Scientist: A histidine on a strand of the bacterial protein HicB lies in the middle of our site, with hydrophobic and acidic residues around it. We begin with a 91-residue minibinder.

The target is: MNTLTYKGYIARIDADFNDGILVGRVTNTSDIIGFHGETISETTESFHAVIEEYLEDCKQKGKDPNKPYSGKFNLRLSPQLHSEIAAAAAKTGKSLNQWVVNELEKATHAI

The starting binder is: GVYVWEIHGKILIFDKDKKTVKAKSADDAFEAMMRIMISLRPLGVFHFQAPKNPEEDNLYEVPEKYVDLILLGGKKLIKKDPNAKLLKEIN

Predicted structure:
Amino acid sequence: MNTLTYKGYIARIDADFNDGILVGRVTNTSDIIGFHGETISETTESFHAVIEEYLEDCKQKGKDPNKPYSGKFNLRLSPQLHSEIAAAAAKTGKSLNQWVVNELEKATHAI
Amino acid sequence: GVYVWEIHGKILIFDKDKKTVKAKSADDAFEAMMRIMISLRPLGVFHFQAPKNPEEDNLYEVPEKYVDLILLGGKKLIKKDPNAKLLKEIN
Repeated sequence: MNTLTYKGYIARIDADFNDGILVGRVTNTSDIIGFHGETISETTESFHAVIEEYLEDCKQKGKDPNKPYSGKFNLRLSPQLHSEIAAAAAKTGKSLNQWVVNELEKATHAI
Repeated sequence: GVYVWEIHGKILIFDKDKKTVKAKSADDAFEAMMRIMISLRPLGVFHFQAPKNPEEDNLYEVPEKYVDLILLGGKKLIKKDPNAKLLKEIN
């Protein structure tokens, strides 16, 4: 998977063989942000340009930009479940965070 | 005016006066709009923002700067691409 990252925004890049160009789409926000270019350099410049334009437009409108996901969130668990996953992580030689991330990856791939 | 385009099998509803686009899904909106913006090469970036309190699913606000470009690009695409057509225009 070919991706670019800029200011916390992640974009996926795909080839468009019919038009002979690269097409980019930001994947970690709910707003629609797109760009394209004929080379990797041009596509990267287009990505940076659209993010700067998007941020400036949000500022001009007084709207908070749709922020990229940070990868951090707070999880509330019953004390029993917390104990059980801590034991599972220890049994497999993983930190609690590593164990949980691994299981979340499996769950998202099963969809 | 309101323009209903079918672009590569995706329905895109562009309301010039309200400055909005709507499609069946975010993916459809992206794909249809990307075809429009490619037709205007080298003008190759765009962003659309979901409204804070949307009345309809998959309705996006269009920045003022893109309104005329979307209309121009849509009309150009329909003339040149056999997989793009105008289904309806409401004045």

How do they meet?

Colleague: All structures here are computed, and each effect on binding is a model's judgment of the interface, with nothing measured. The binder's first helix lies across the target's strands, with its Met34 against that histidine, His36. A binder loop and strand, residues 44 to 50, run along the target's Ile32 to His36, making backbone hydrogen bonds and reaching a target helix.

Scientist: What does the first replacement, I38L, do?

Colleague: Predicted affinity is essentially unchanged. On the binder's first helix, leucine touches the target's Ile21 and His36 as isoleucine does, giving up contact with Asp19. The isomers seem interchangeable, and the starting design remains the current lead.

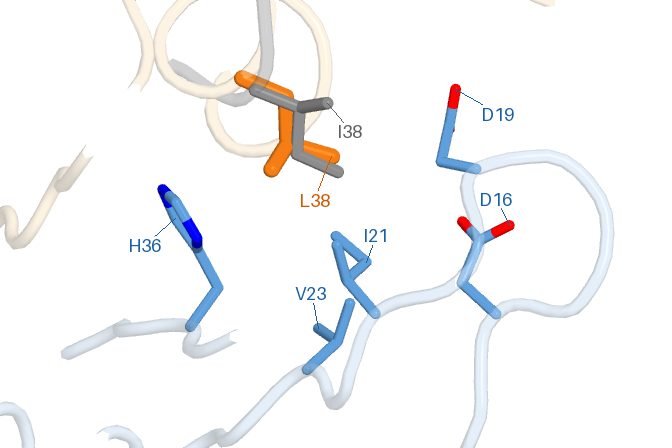
I38L, with the old side chain in gray, the new one in orange, and target residues including Asp19, Ile21 and His36 in blue. Throughout, dashed lines are the polar contacts of just the one model drawn; only those that persist from model to model count as bonds in the text.

Scientist: And R41K, a turn further along?

Colleague: Computed binding holds level, so arginine stays. It forms salt bridges with the target's Asp19 and Glu38, whereas lysine finds no lasting partner. Those bridges apparently add little in this arrangement.

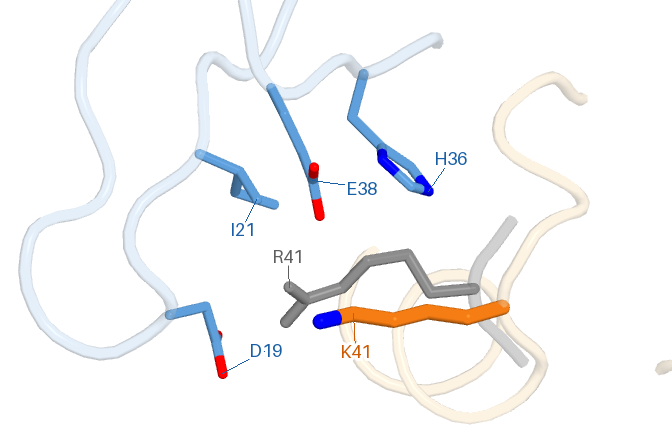
R41K beside the target's Asp19, His36 and Glu38.

Scientist: What about Q49F, on the binder's strand?

Colleague: It is a better predicted binder and becomes the current lead. Glutamine touches the target's Asp31 and Tyr54 and hydrogen-bonds to Lys63. Phenylalanine instead rests against Tyr54, Cys58 and Lys61, and the binder's Glu61 gains a salt bridge to that target lysine. Covering this surface with a ring is probably worth more than the lost hydrogen bond.

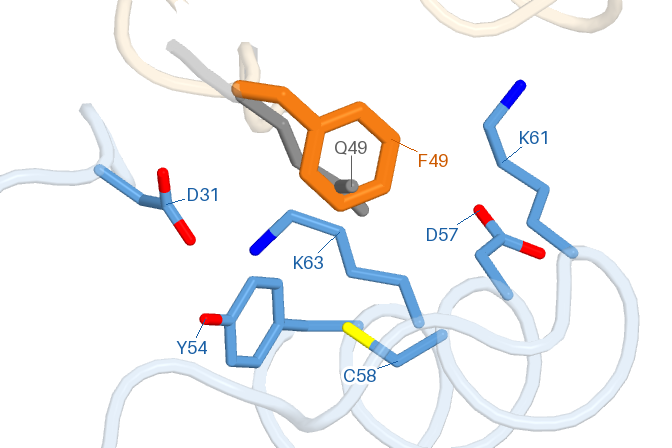
Q49F among the target's Asp31, Tyr54, Cys58, Lys61 and Lys63.

Scientist: The next round combines F30I and I38T in the first helix.

Colleague: Predicted affinity falls sharply, and both are discarded. The binder's Phe30 covers the target's Arg25, Ile32 and Gly34, but isoleucine misses Gly34. Threonine keeps the target's Ile21 and His36 while losing Asp19. The binder also moves, and its Arg35 loses its salt bridges. Smaller, beta-branched residues may seat this helix poorly, though neither can be singled out.

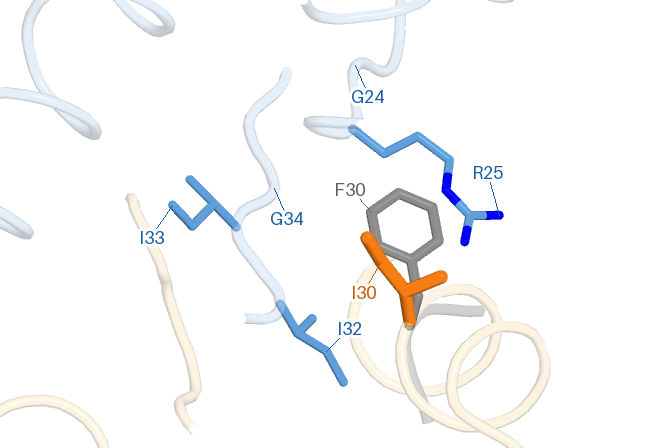
F30I next to the target's Arg25, Ile32 and Gly34.

Scientist: How do R35S, G44S and F48N fare together?

Colleague: They perform about like the current lead in silico and are not kept. Ser35 gives up salt bridges to the target's Asp16 and Asp19. In the loop, Ser44 keeps the backbone bond to the target's His36 and adds contact with it. Asn48 retains the backbone bond to the target's Ile32 without the ring's packing. Either the losses are minor or the replacements offset one another.

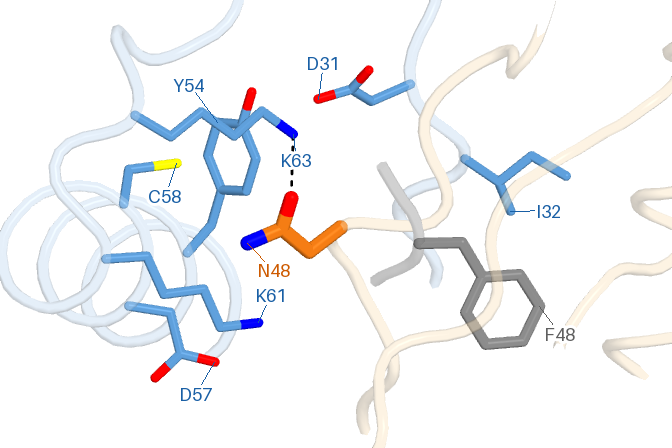
F48N near the target's Asp31, Ile32 and Tyr54.

Scientist: What happens with F49K?

Colleague: Computed binding goes down, so phenylalanine stays. Lysine leaves the target's Tyr54, Cys58 and Lys61 to form a salt bridge with Asp31 and a hydrogen bond to the Asp64 backbone. As with glutamine, polar contacts seem a poor substitute for a ring against Tyr54.

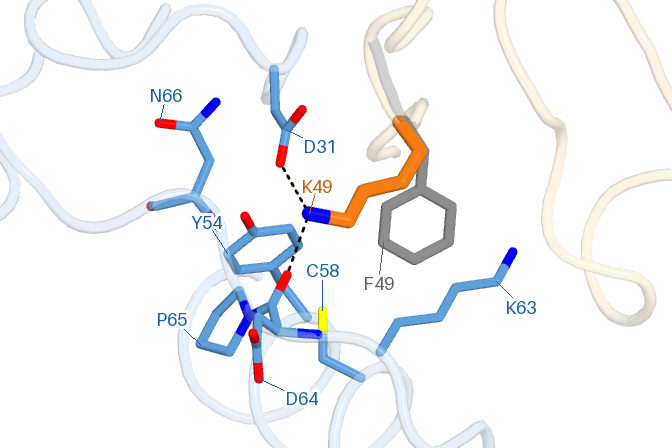
F49K with the target's Asp31, Tyr54, Cys58 and Asp64.

Scientist: And F30M with I38V and G44L?

Colleague: That design underperforms in silico and is set aside. Met30 keeps the ring's partners and adds the target's Ile33. Val38 still meets the target's Ile21 and His36 but not Asp19, and Leu44 keeps its backbone bond while reaching the target's Glu42. The contacts don't readily explain the decline.

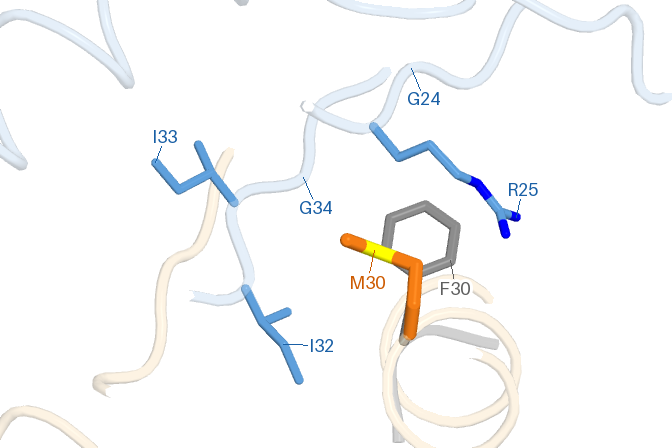
F30M over the target's Arg25, Ile32, Ile33 and Gly34.

Scientist: What comes of I38R with I78L?

Colleague: Predicted affinity rises, and both enter the current lead. Arg38 preserves isoleucine's contact with the target's Ile21 and His36 and adds salt bridges to Asp16 and Asp19, which the binder's Arg35 relinquishes. The binder's Arg41 also picks up the target's His36 and Glu42. Arginine's hydrocarbon stem and charged tip suit a hydrophobic spot bordered by acids. Position 78, on the second helix, has no steady target contact either way, so Arg38 is the likelier cause, although it isn't tested alone.

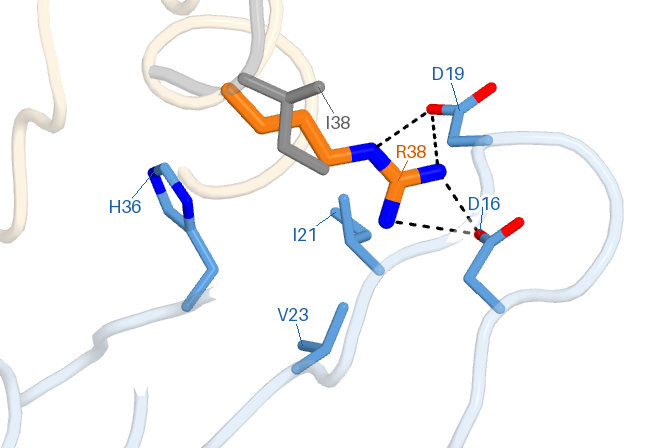
I38R among the target's Asp16, Asp19, Ile21 and His36.

Scientist: From there, what do R41L and E61D do?

Colleague: They make a poorer predicted binder and are dropped. Arg41 now hydrogen-bonds to the target's His36 and pairs with Glu38 and Glu42, and leucine does none of this. On a neighboring binder strand, the shorter Asp61 loses glutamate's salt bridge to the target's Lys63. The binder settles differently too. Arg41 may matter more with its new partners, but either replacement could be responsible.

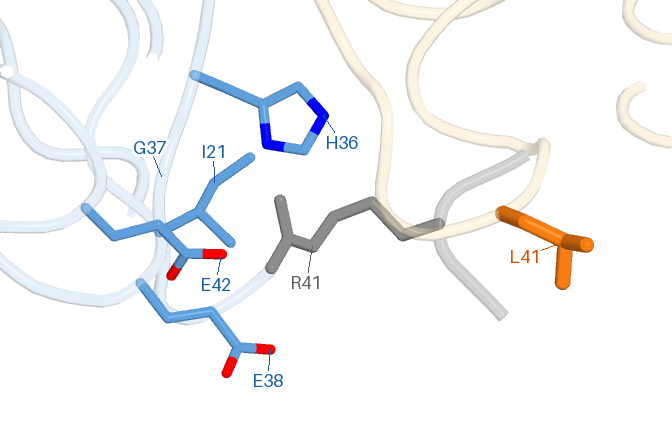
R41L facing the target's His36, Glu38 and Glu42.

Scientist: Then take R41F, H47L and Y60T.

Colleague: Computed binding goes down steeply, and none is retained. Phe41 only grazes the target's His36, without arginine's salt bridges. In the current lead, the binder's strand sits differently from the start, with His47 against the target's Phe35, Ala49 and Val50 and hydrogen-bonded to Ser46 and Glu53. Leu47 manages just a backbone bond to the target's Gly34. Thr60 hardly reaches the target's Ile32, which tyrosine covers. With the binder displaced as well, the blame can't be divided.

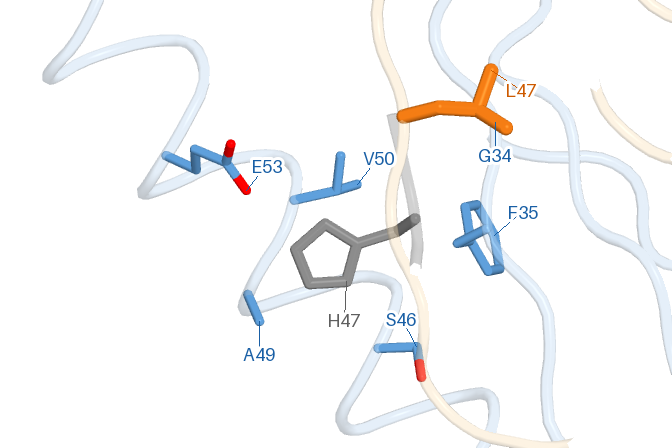
H47L beside the target's Phe35, Ser46, Ala49, Val50 and Glu53.

Scientist: What about V45F and F46L in the loop?

Colleague: The pair underperforms badly in silico, so the current lead stands. Both original residues only brush the target. Phe45 reaches the target's Phe35, Ala49, Val50 and Glu53, and Leu46 makes a backbone bond to Gly34. But that patch is where the binder's His47 normally sits. The binder repositions, and its Arg41 loses the target's His36 and Glu42. The new ring may be displacing a better arrangement.

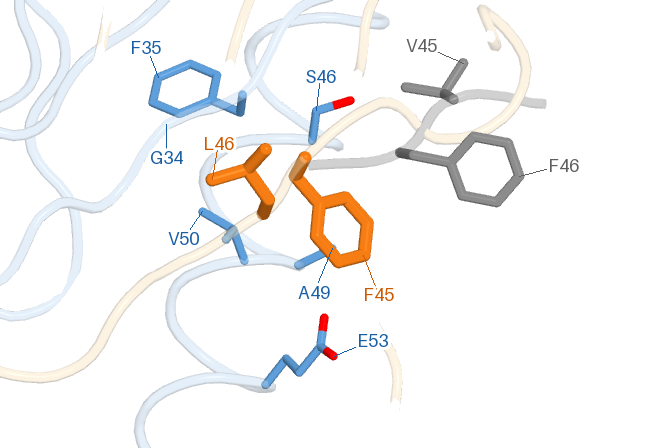
V45F and F46L, with the old binder overlaid on the new pose, near the target's Gly34, Phe35, Ala49 and Val50.

Scientist: How about the conservative set V45I, F49Y and K65R?

Colleague: Predicted affinity falls, and the set is left behind. Ile45 presses more closely on the target's His36 and Glu42. Tyr49 keeps the ring's present partners, the target's Ile33, Glu53, Tyr54 and Asp57, and adds a hydrogen bond to Asp57. However, Arg65 on the second helix loses lysine's salt bridge to the target's Glu53, and the binder's Arg41 loses its hydrogen bond to His36. Those losses might outweigh the gains.

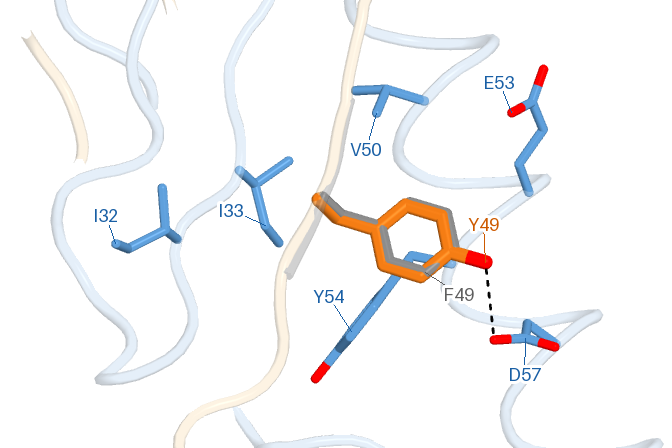
F49Y against the target's Ile33, Glu53, Tyr54 and Asp57.

Scientist: And F48E by itself?

Colleague: It is a much poorer predicted binder, so Phe48 stays. The ring lies on the target's Ile32 and Gly34, with a backbone bond to Gly34. Glutamate loses these contacts and ends up against the target's Tyr54, close to the like charge of Asp57. Since neutral asparagine is tolerated in the earlier combination, the charge may be the trouble, though the ring could also matter more in this arrangement.

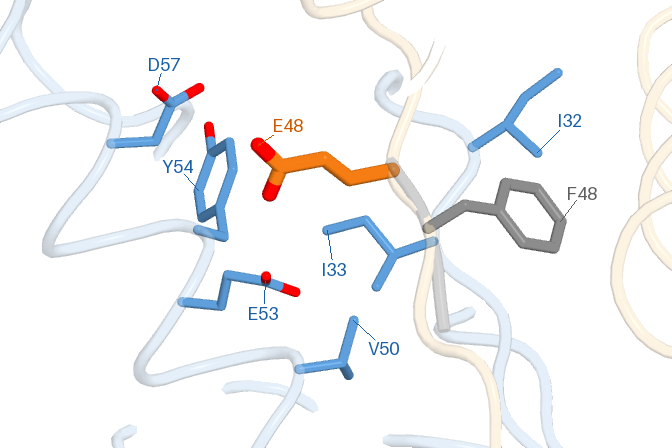
F48E, with the old binder overlaid on the new pose, near the target's Ile32, Tyr54 and Asp57.

Scientist: What follows from F30Q, R38W and R41M?

Colleague: A large fall in predicted affinity, and all three are rejected. Gln30 hydrogen-bonds to the target's Gly24 backbone and keeps Arg25, but abandons Val23, Ile32 and Gly34. Trp38 touches the target's Ile21 and His36 without salt bridges, Met41 has no stable partner, and the binder shifts. Removing hydrophobic cover and both positive charges together plausibly unseats the helix.

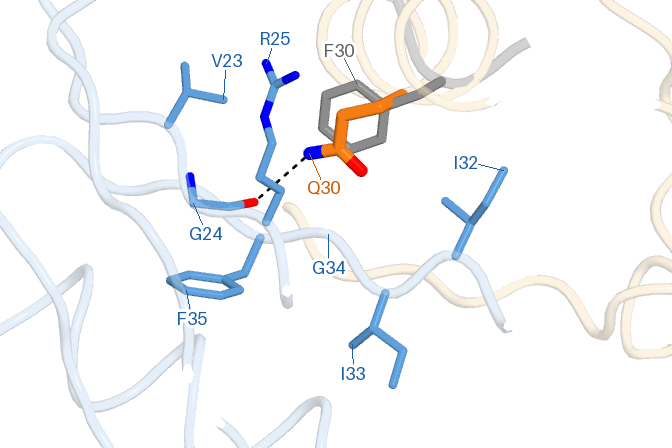
F30Q with the target's Val23, Gly24, Arg25, Ile32 and Gly34.

Scientist: What do F46R, A50L and K52A give?

Colleague: This design outperforms the current lead in silico and takes its place. Where Phe46 only skims the target's His36, arginine makes a backbone bond to it and a salt bridge with Glu42. Leu50 keeps alanine's backbone bond to the target's Ile32 and adds side-chain packing there. In the following loop, Ala52 loses lysine's contact with the target's Ser30 but retains the backbone bond to Asp31. A matching charge and a larger hydrophobic group could both help, but their shares are unknown.

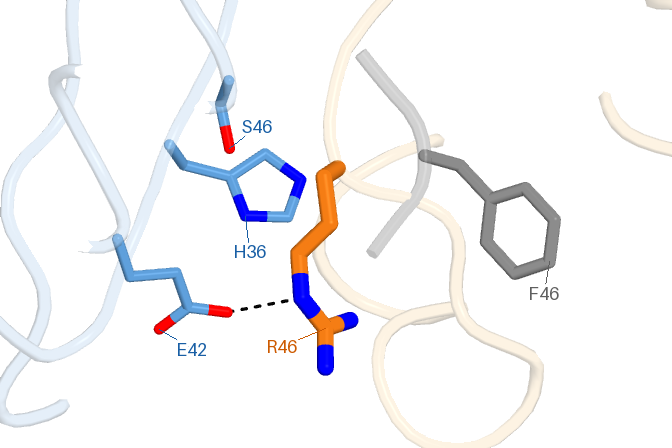
F46R beside the target's His36, Glu42 and Ser46.

Scientist: Does H47N change anything?

Colleague: Computed binding stays about the same, and histidine is kept. Asparagine still touches the target's Phe35 and Val50, and exchanges the hydrogen bond to Glu53 for bonds to Ser46. The position seems to accept another polar residue that can both pack and hydrogen-bond.

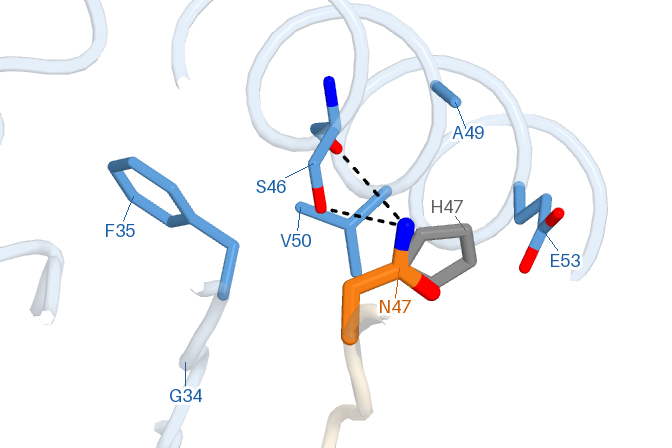
H47N among the target's Phe35, Ser46, Val50 and Glu53.

Scientist: And A29N, in the first helix?

Colleague: Predicted affinity is steady, so it isn't adopted. Asparagine makes fuller contact with the target's Ile32 than alanine does, but a polar amide presumably gains little from a hydrophobic neighbor.

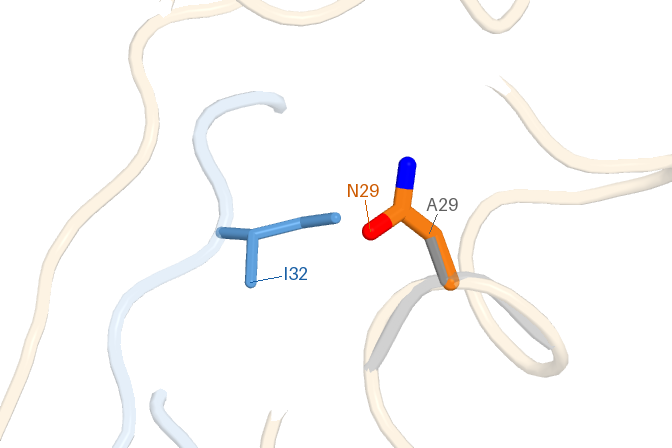
A29N next to the target's Ile32.

Scientist: What about F30Y?

Colleague: It is a comparable predicted binder, and phenylalanine remains. Tyrosine keeps the target's Arg25 and Ile32, loses Val23, and hydrogen-bonds to the Gly24 backbone. Either aromatic ring appears to serve.

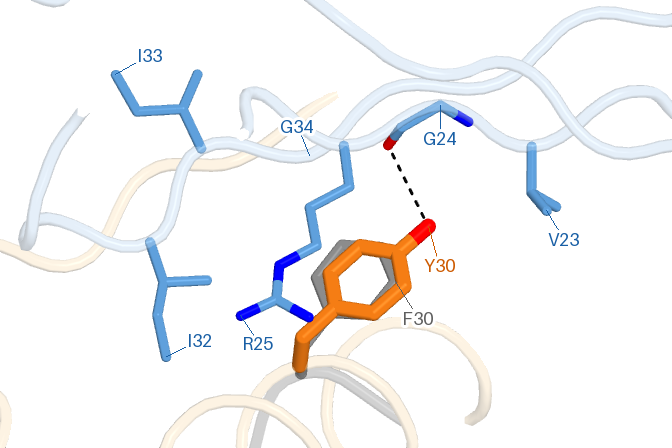
F30Y over the target's Val23, Gly24, Arg25 and Ile32.

Scientist: And A26R?

Colleague: It ties in silico, leaving the current lead as it is. Alanine, early in the first helix, scarcely meets the target's Arg25 and Ile32. Arginine hydrogen-bonds to the backbone of the target's Val26, Thr29, Ser30 and Asp31. The cost of immobilizing and desolvating it may cancel that benefit.

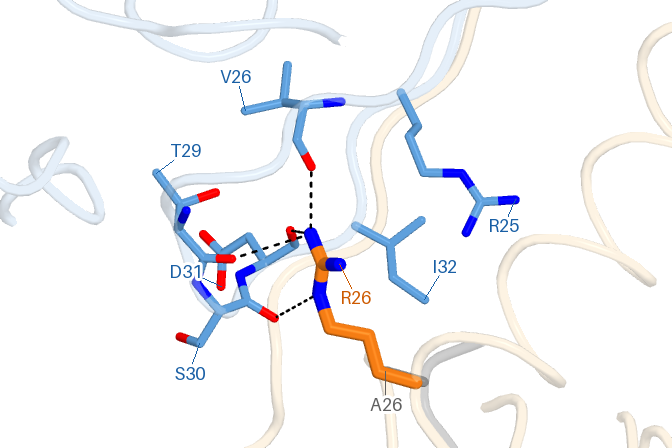
A26R near the target's Val26, Thr29, Ser30 and Asp31.

Scientist: Which design comes out best overall?

Colleague: The one carrying Q49F, I38R, I78L, F46R, A50L and K52A. It is a far better predicted binder than the start, with a confidently modelled interface.

Its sequence is: GVYVWEIHGKILIFDKDKKTVKAKSADDAFEAMMRIMRSLRPLGVRHFFLPANPEEDNLYEVPEKYVDLILLGGKKLLKKDPNAKLLKEIN

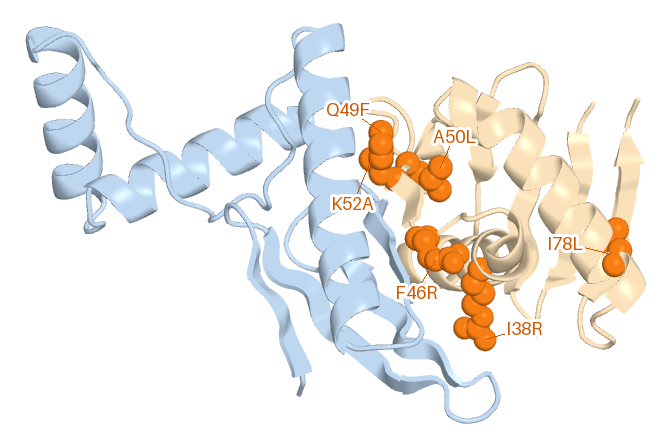
The final complex, with the target in pale blue, the binder in pale orange, and side chains that differ from the start as orange spheres.

Scientist: So what does this target want from a binder?

Colleague: The predictions favor a loop and strand bonded to the target's backbone from Asp31 to His36, with hydrophobic cover alongside. On the binder, that means an aromatic ring at 30, Met34 over the target's strands, and Phe48, Leu50 and Tyr60 around the target's Ile32. The clearest single gain is phenylalanine at binder position 49, against the target's Tyr54. Position 47 suits histidine or asparagine, fitting between the target's Phe35 and its helix.

They also favor positive charge facing the target's acids: Arg38 toward Asp16 and Asp19, Arg41 toward Glu38 and Glu42, Arg46 toward Glu42, and Lys65 toward Glu53. That evidence comes mainly from combined replacements.

Avoid glutamate at binder position 48 and lysine at 49. More tentatively, avoid a bulky ring at 45, losing the ring at 30, or stripping the charges from 38 and 41. Extra hydrogen bonds alone, as at 26 and 30, bring no predicted gain.